# A helical minibinder against an ATP-dependent zinc protease

The starting design was a 66-residue minibinder with three helices, aimed at an ATP-dependent zinc protease, or possibly one domain of it.

Target sequence: MTQSNTLGWYEWVSLPELGLPAIKAKVDTGARTSCLHTYRVEPFNRDGEPWIRFHVHPLQHNSDTSICCEAKVKEQRQVRDSGGHTTLRYVIETTISLGTLLHQVEITLTARDDMQFRMLLGRTSIPRGCVVDPHRSRLMSGKPASKKKSKKAES

Starting binder: QAIRLSLSELYEMMVRLARRLVERKGSGRRENRRIFEEFERALRAAENAEEMYEAFARFYAQFRRQ

Here is the predicted structure of the unmutated complex.
């Protein structure tokens, strides 16, 4: 039942350094680099180095949860979209947690609003030897272990 | 709609991640245990996802400091 090398067509991943312990990512094998949908993008300097501040809605159908993230800019990269147009995008490098895996990845920041998924997981974020099952989901990330809830039942 | 994460599932994911981060770090184990326990209490008291994400941000900020 546990297949540590098989991803579903979407997974819940974590980007802890960005303050995003849970974000839903659709696997996009047509893309080399992972992409994060962002808004209110503001570049700035910190200690003489380029940084970027941006905002993310990590949960679908929940625009009340907005996380302000900051990351060091690795570079700006020309990225060609499916329509053949190139755009200049900020690239950050950050840690991704996917199932039991924890590794550094590059993520491009985009202002396009994908209402269904705020993150796309590209090939460079998928470990070697992994395969994707297009008919199942949450295979590598799995459901969290069943745990006693501590939420109050009163309301 | 069908792809939403319940607060219970979000809690489990956050605790799992935080535990892994603490366990992987070789130094500061007592302090990291303290901040993990504070984090878990904050998660149990949280009434919505935003409060849960804020709790994680506080945990991670303390965790990074060592």
């Amino acid at each position: 039942m546990t297949q540590s090398n098989t991803l579903g067509w979407y997974e819940w991943v974590s980007l802890p350094e960005l303050g995003l312990p849970a974000i839903k990512a659709k696997v996009d094998t047509g893309a080399r680099t992972s992409c994060l949908h962002t808004y209110r993008v503001e570049p700035f300097n910190r200690d003489g180095e380029p940084w970027i501040r941006f905002h993310v809605h990590p949960l679908q159908h929940n625009s009340d949860t907005s996380i302000c993230c900051e990351a060091k800019v690795k570079e700006q990269r020309q990225v060609r979209d499916s329509g053949g147009h190139t755009t200049l995008r900020y690239v950050i490098e950050t840690t991704i947690s996917l199932g039991t895996l924890l590794h550094q990845v590059e993520i491009t920041l985009t202002a396009r609003d994908d209402m269904q998924f705020r993150m796309l997981l590209g090939r460079t974020s998928i470990p070697r030897g992994c395969v994707v099952d297009p008919h199942r989901s949450r295979l590598m990330s799995g459901k969290p272990a069943s745990k006693k809830k501590s939420k109050k039942a009163e309301s | 709609q069908a792809i939403r994460l319940s607060l219970s599932e979000l809690y489990e994911m956050m605790v799992r991640l935080a535990r892994r981060l603490v366990e992987r770090k070789g130094s500061g184990r007592r302090e990291n245990r303290r901040i993990f326990e504070e984090f878990e209490r904050a998660l149990r008291a949280a009434e919505n996802a935003e409060e849960m994400y804020e709790a994680f941000a506080r945990f991670y900020a303390q965790f990074r400091r060592q």

The binder sat on its first and third helices. Met13, Met14 and Leu17 on the first, with Tyr53, Phe56 and Tyr60 on the third, covered the target surface around Pro16, Pro21 and Ala22. Its N-terminal loop lay against the target's Tyr10 and Trp12, and its Glu9 formed a salt bridge with the target's Arg138.

No binder here was made or assayed, so all structures and binding effects are computed predictions.

## The second helix and the rim

Glu31→Ala changed a residue on the binder's second helix that had no steady contact with the target. What it did, basically, was reduce predicted binding. The complex could no longer be placed reliably, so the contacts offered no explanation, and the starting design stayed.

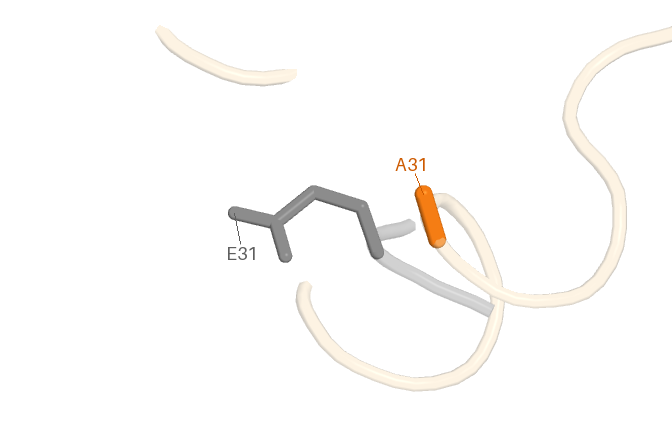
Glu31→Ala, with no target residue near enough to draw; in the close-ups the old side chain is gray, the new one orange and target residues blue. In every panel, a dashed line is a polar contact in that particular model; the discussion ignores those that don't recur across predictions.

Leu43→Tyr, on the same helix, also replaced a residue without a lasting target contact. It made predicted binding much weaker, and the docking was again uncertain. Perhaps the larger ring disturbed the packing between the binder's helices.

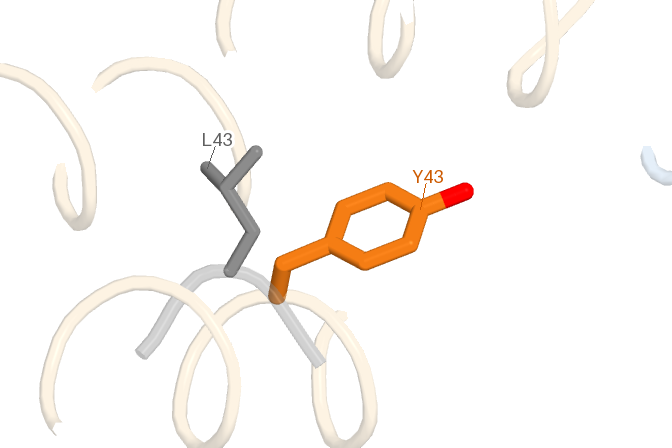
Leu43→Tyr, with no target residue within drawing range.

Arg16→Tyr altered a first-helix residue that grazed the target's Ser141 and Pro144. It left the binder's modelled hold looser than the starting design's. With no trustworthy arrangement of the complex, the cause remained unclear.

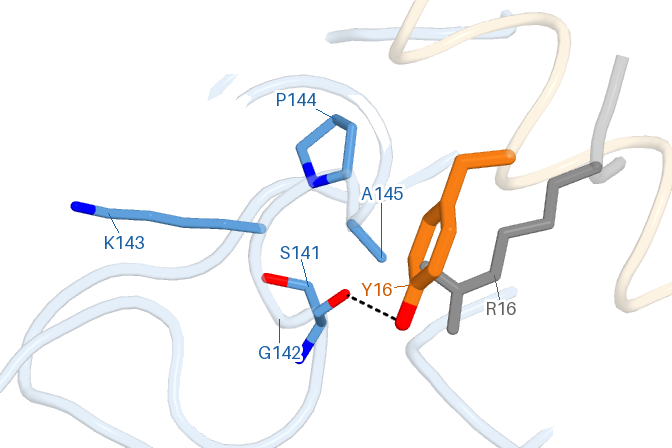
Arg16→Tyr beside the target stretch from Ser141 to Ala145.

## The N-terminal loop and first helix

Ile3→Asp replaced a loop residue that rested on the target's Tyr10 and made a backbone hydrogen bond to its Lys24. The variant's predicted affinity increased, and it became the best design so far. Asp3 kept that bond, packed against Lys24, formed a salt bridge with it and hydrogen-bonded to the target's Gln116. A carboxylate plausibly suited this polar spot, though the whole binder also shifted, bringing its Glu50 and Tyr53 onto the target's Leu59.

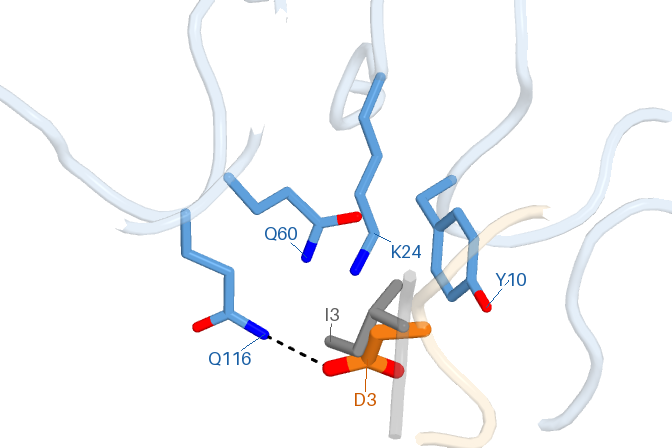
Ile3→Asp with the target's Tyr10, Lys24, Gln60 and Gln116.

On that background, Leu5→Phe enlarged the loop side chain lying on the target's Trp12. The effect was to reduce predicted binding. Phe5 still met Trp12 but found no new partner, suggesting that leucine already supplied enough hydrophobic surface.

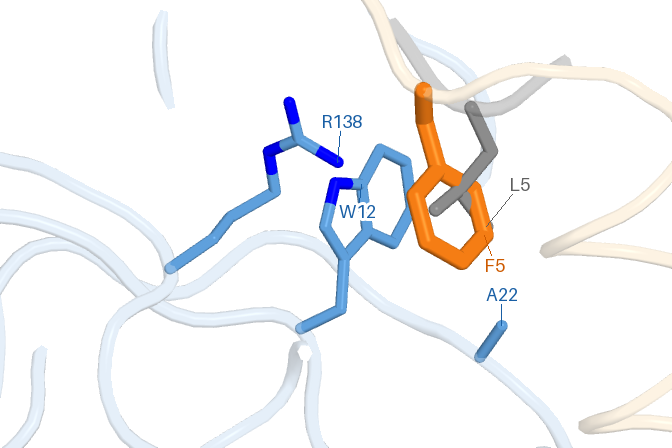
Leu5→Phe with the target's Trp12, Ala22 and Arg138.

Leu10→Phe changed a first-helix residue that only brushed the target's Ala22. It made modelled binding weaker. The ring did pack against the target's Ala22 and Leu59, so the added contact was no help; its bulk may have strained the fit.

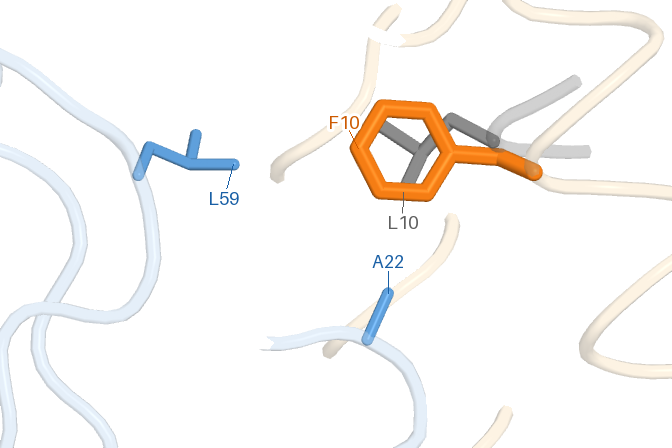
Leu10→Phe with the target's Ala22 and Leu59.

Leu17→Thr shortened a first-helix side chain then covering the target's Pro16, Gly19 and Pro21. It left the predicted hold tighter and was carried forward with Asp3. Thr17 kept both prolines but let go of Gly19, while the binder's Leu21 reached the target's Pro16 and its Arg24 formed a salt bridge with the target's Glu17. The smaller residue may have let this end of the helix settle closer.

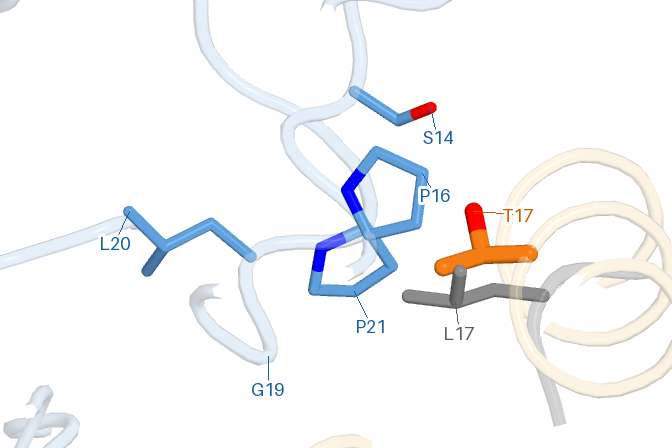
Leu17→Thr with the target's Ser14, Pro16, Gly19, Leu20 and Pro21.

## Where the first and third helices meet the target

Tyr60→Leu replaced a third-helix ring that lay on the target's Leu18 and Gly19 and hydrogen-bonded to the backbone of its Glu17. The variant's computed affinity increased, so Leu60 joined Asp3 and Thr17 in the best design so far. Leucine gave up the hydrogen bond and packed on the target's Gly19 and Ile67, while the binder's Met13 gained the target's Pro21 and its Arg20 the target's Pro16. A compact hydrophobic side chain apparently fitted this patch better.

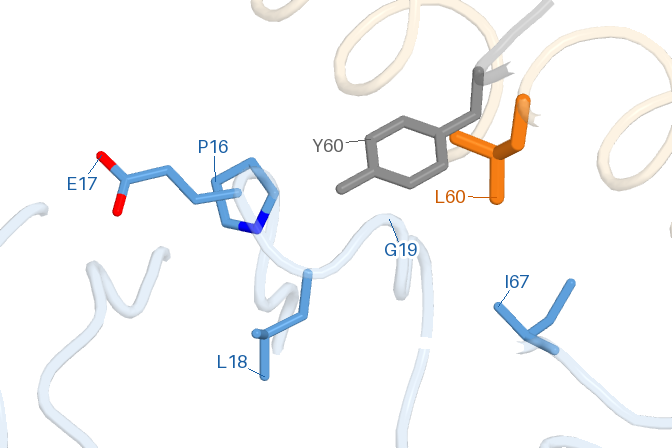
Tyr60→Leu with the target's Pro16, Glu17, Leu18, Gly19 and Ile67.

Leu10→Gln put a polar group where the binder skimmed the target's Ala22. What this did was sharply reduce predicted binding. Gln10 only grazed the target's Leu59, and the binder's Met13, Arg20 and Glu50 lost packing contacts, despite new hydrogen bonds from its Thr17 and Arg20. Together with the phenylalanine result, this suggested a position needing a medium-sized hydrophobic residue, perhaps to support its neighbours.

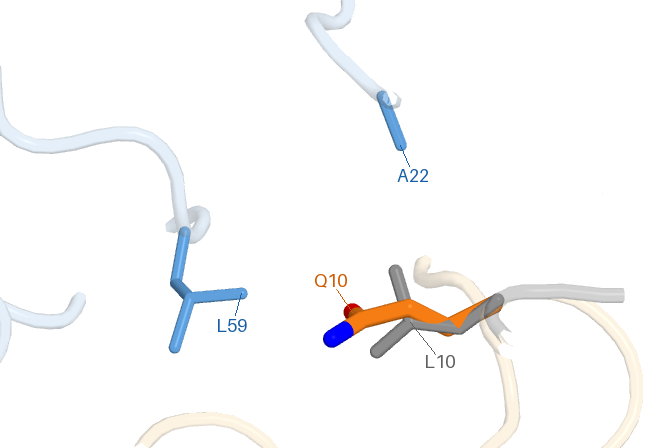
Leu10→Gln with the target's Ala22 and Leu59.

Tyr53→Met changed the third-helix residue that spanned the target's Pro21, Pro58, Leu59, Thr65 and Ile67 and hydrogen-bonded to the backbone of its Ala22. It made predicted binding far weaker. Met53 kept Pro58, Leu59 and Thr65 but lost the rest, probably because a flexible chain could supply neither the ring's broad face nor its hydroxyl.

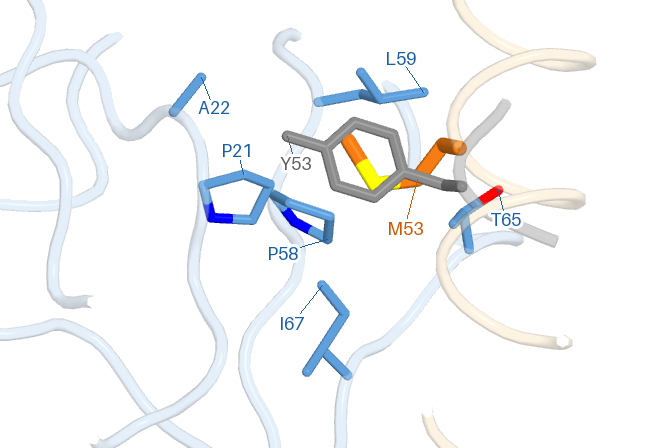
Tyr53→Met with the target's Pro21, Ala22, Pro58, Leu59, Thr65 and Ile67.

Met14→Ile introduced a branched side chain where the first helix rested on the target's Pro21. It left the modelled hold much looser than in the best design so far. Ile14 still touched Pro21, but the binder shifted, and its Met13, Arg20 and Ala49 came off the target's Pro21, Pro16 and Leu59, respectively. Branching so near the backbone may have prevented the seating that methionine allowed.

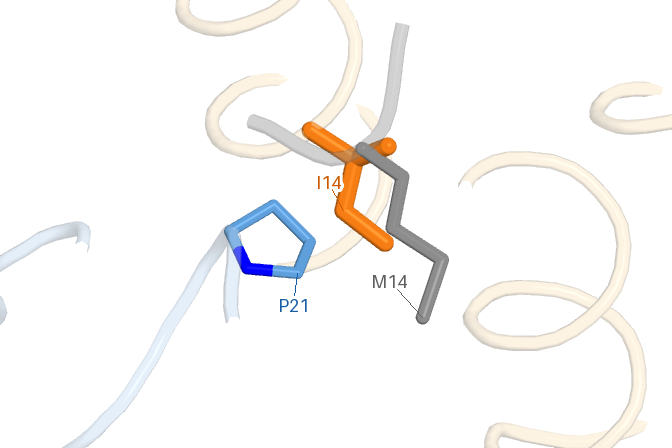
Met14→Ile with the target's Pro21.

Leu60→Ala trimmed the side chain lying on the target's Gly19 and Ile67. The variant's predicted affinity decreased steeply. Ala60 had no steady target contact, and the binder's Met13 and Arg20 lost packing too. Alanine seemed too short for a patch that leucine had fitted better than tyrosine.

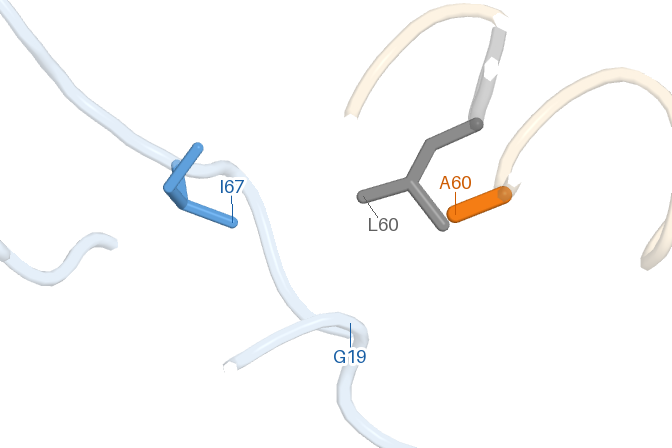
Leu60→Ala with the target's Gly19 and Ile67.

Tyr53→Leu replaced the ring that bridged the target's Pro21 and Ile67 and bonded to its Ala22 backbone. Its effect was to cut computed binding heavily. Leu53 reached only the target's Pro58 and Leu59, and the binder's Leu60 slipped off the target's Ile67. As with methionine, hydrophobicity alone appeared insufficient, although neither design separated the ring's contribution from the hydroxyl's.

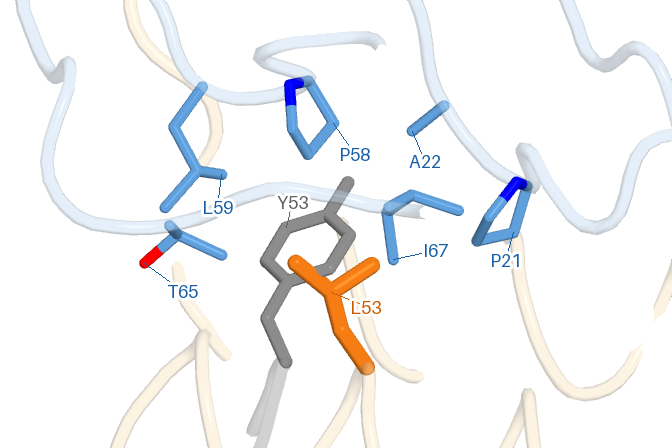
Tyr53→Leu with the target's Pro21, Ala22, Pro58, Leu59, Thr65 and Ile67.

## The flanks and the N-terminal loop

Glu12→Trp changed a first-helix residue in glancing contact with the target's Pro144, Ala145 and Ser146. It made predicted binding weaker. Trp12 merely brushed Pro144, so the large ring probably remained exposed with little to pack against.

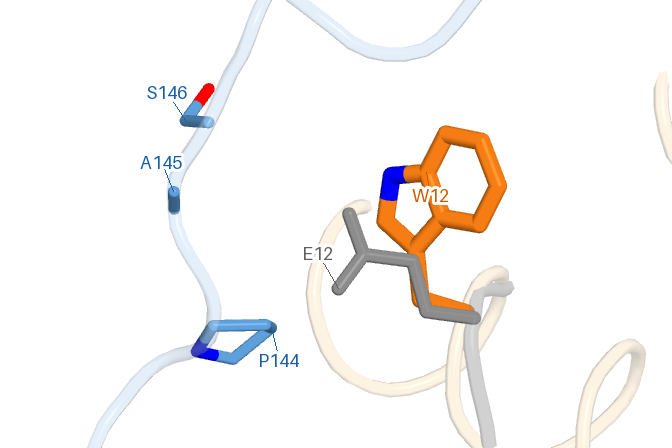
Glu12→Trp with the target's Pro144, Ala145 and Ser146.

Ala49→Leu enlarged a third-helix residue sitting against the target's Leu59. It left the predicted hold far looser. Leu49 still met Leu59, but the binder's Glu50 lost both that residue and a hydrogen bond to the target's Asn62, and its Leu60 left the target's Ile67. The extra bulk may have propped the helix away.

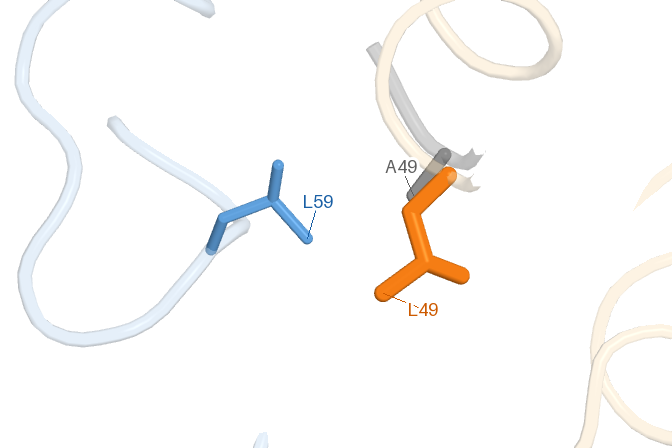
Ala49→Leu with the target's Leu59.

Asp3→Gln lengthened and neutralized a loop residue that by now packed on the target's Tyr10 and made a backbone hydrogen bond to it. The variant's modelled affinity decreased markedly. Gln3 instead made a backbone bond to the target's Lys24, and the binder's Met13, Arg20 and Leu60 lost packing contacts. Since aspartate also beat isoleucine, a short acidic residue seemed preferred, though its earlier salt bridge had not persisted and charge may not be the whole reason.

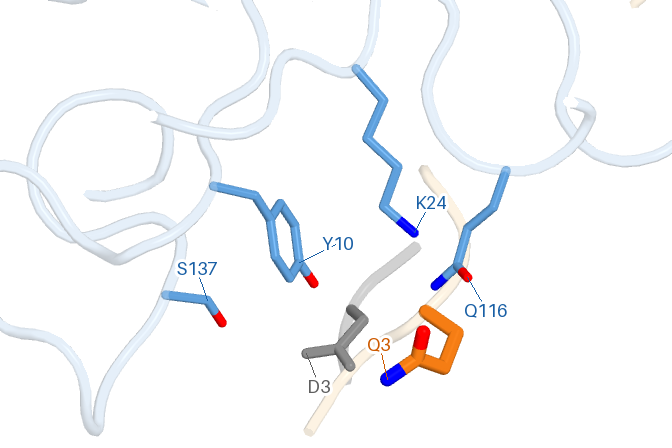
Asp3→Gln with the target's Tyr10, Lys24, Gln116 and Ser137.

Arg4→Gln removed a positive charge from a loop residue that just grazed the target's Arg138. Basically, it left predicted binding about as it was, and was not kept. Gln4 made the same marginal contact, suggesting that the charge mattered little.

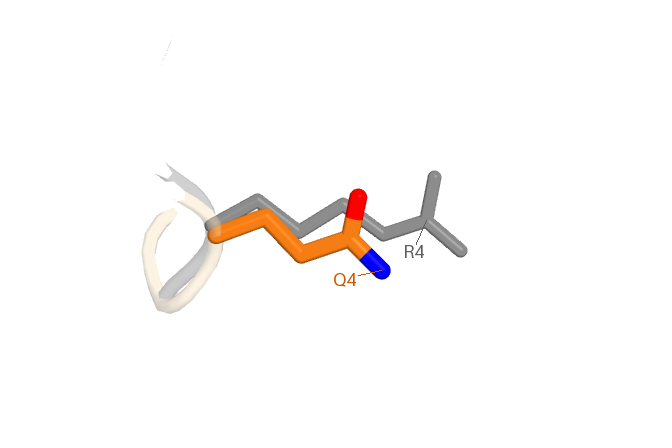
Arg4→Gln, with no target residue close enough to show.

Arg4→Pro put a rigid residue at that same point of light contact with the target's Arg138. It made predicted binding no different to speak of, and arginine stayed. Pro4 also skimmed Arg138, so the loop apparently tolerated quite different side chains here.

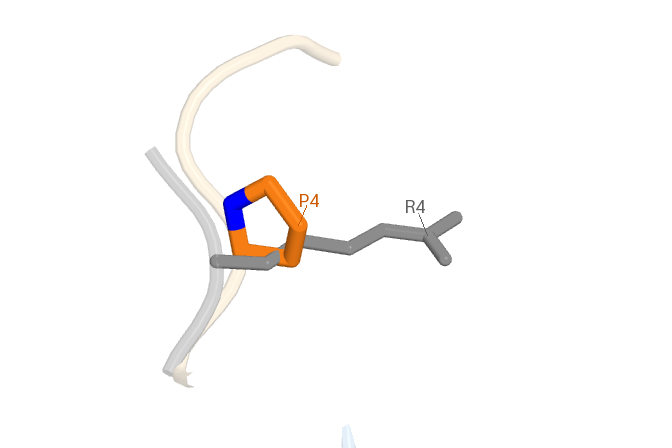
Arg4→Pro, with no target residue near enough to appear.

## What this target wants

The best design overall carried Ile3→Asp, Leu17→Thr and Tyr60→Leu. It was predicted to bind far better than the starting design, with a confidently modelled interface.

Final binder: QADRLSLSELYEMMVRTARRLVERKGSGRRENRRIFEEFERALRAAENAEEMYEAFARFLAQFRRQ

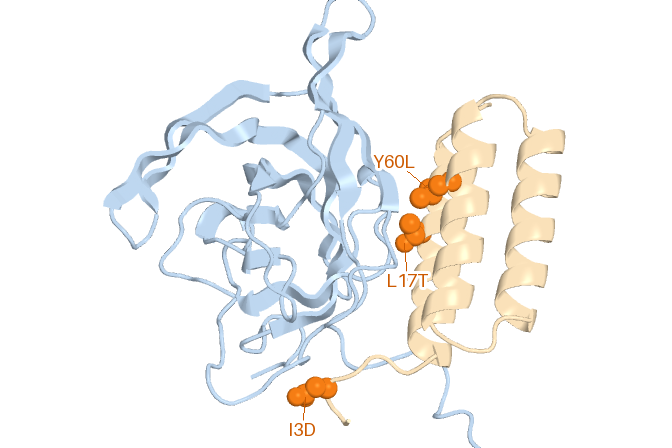
The whole final complex, with the target pale blue, the binder pale orange and side chains that differ from the start as orange spheres.

The predictions favored a closely fitted hydrophobic centre around the target's Pro21, Leu59 and Ile67. On the binder's third helix, that meant tyrosine at 53, with its broad packing and hydrogen bond to the target's backbone, a small alanine at 49 and a medium-sized leucine at 60. On the first helix, it meant leucine at 10, flexible methionine at 14 and compact threonine at 17. In the loop, they favored a short acidic residue at 3 and leucine at 5, while position 4 was permissive.

The binder's Met13 and Phe56 also covered the target's Pro21. Around the edge, its Glu9 and Arg24 paired with the target's Arg138 and Glu17, and its Glu50 and Arg64 added hydrogen bonds. None of these was mutated, so their importance was inferred from contacts alone.

The predictions argued against aromatic replacements at binder positions 5, 10, 12, 16 and 43, a polar residue at 10, branching at 14, added bulk at 49, an aliphatic residue at 53 and truncation at 60. They also counselled care with the second helix, where both mutations lowered predicted binding even though neither original residue steadily touched the target.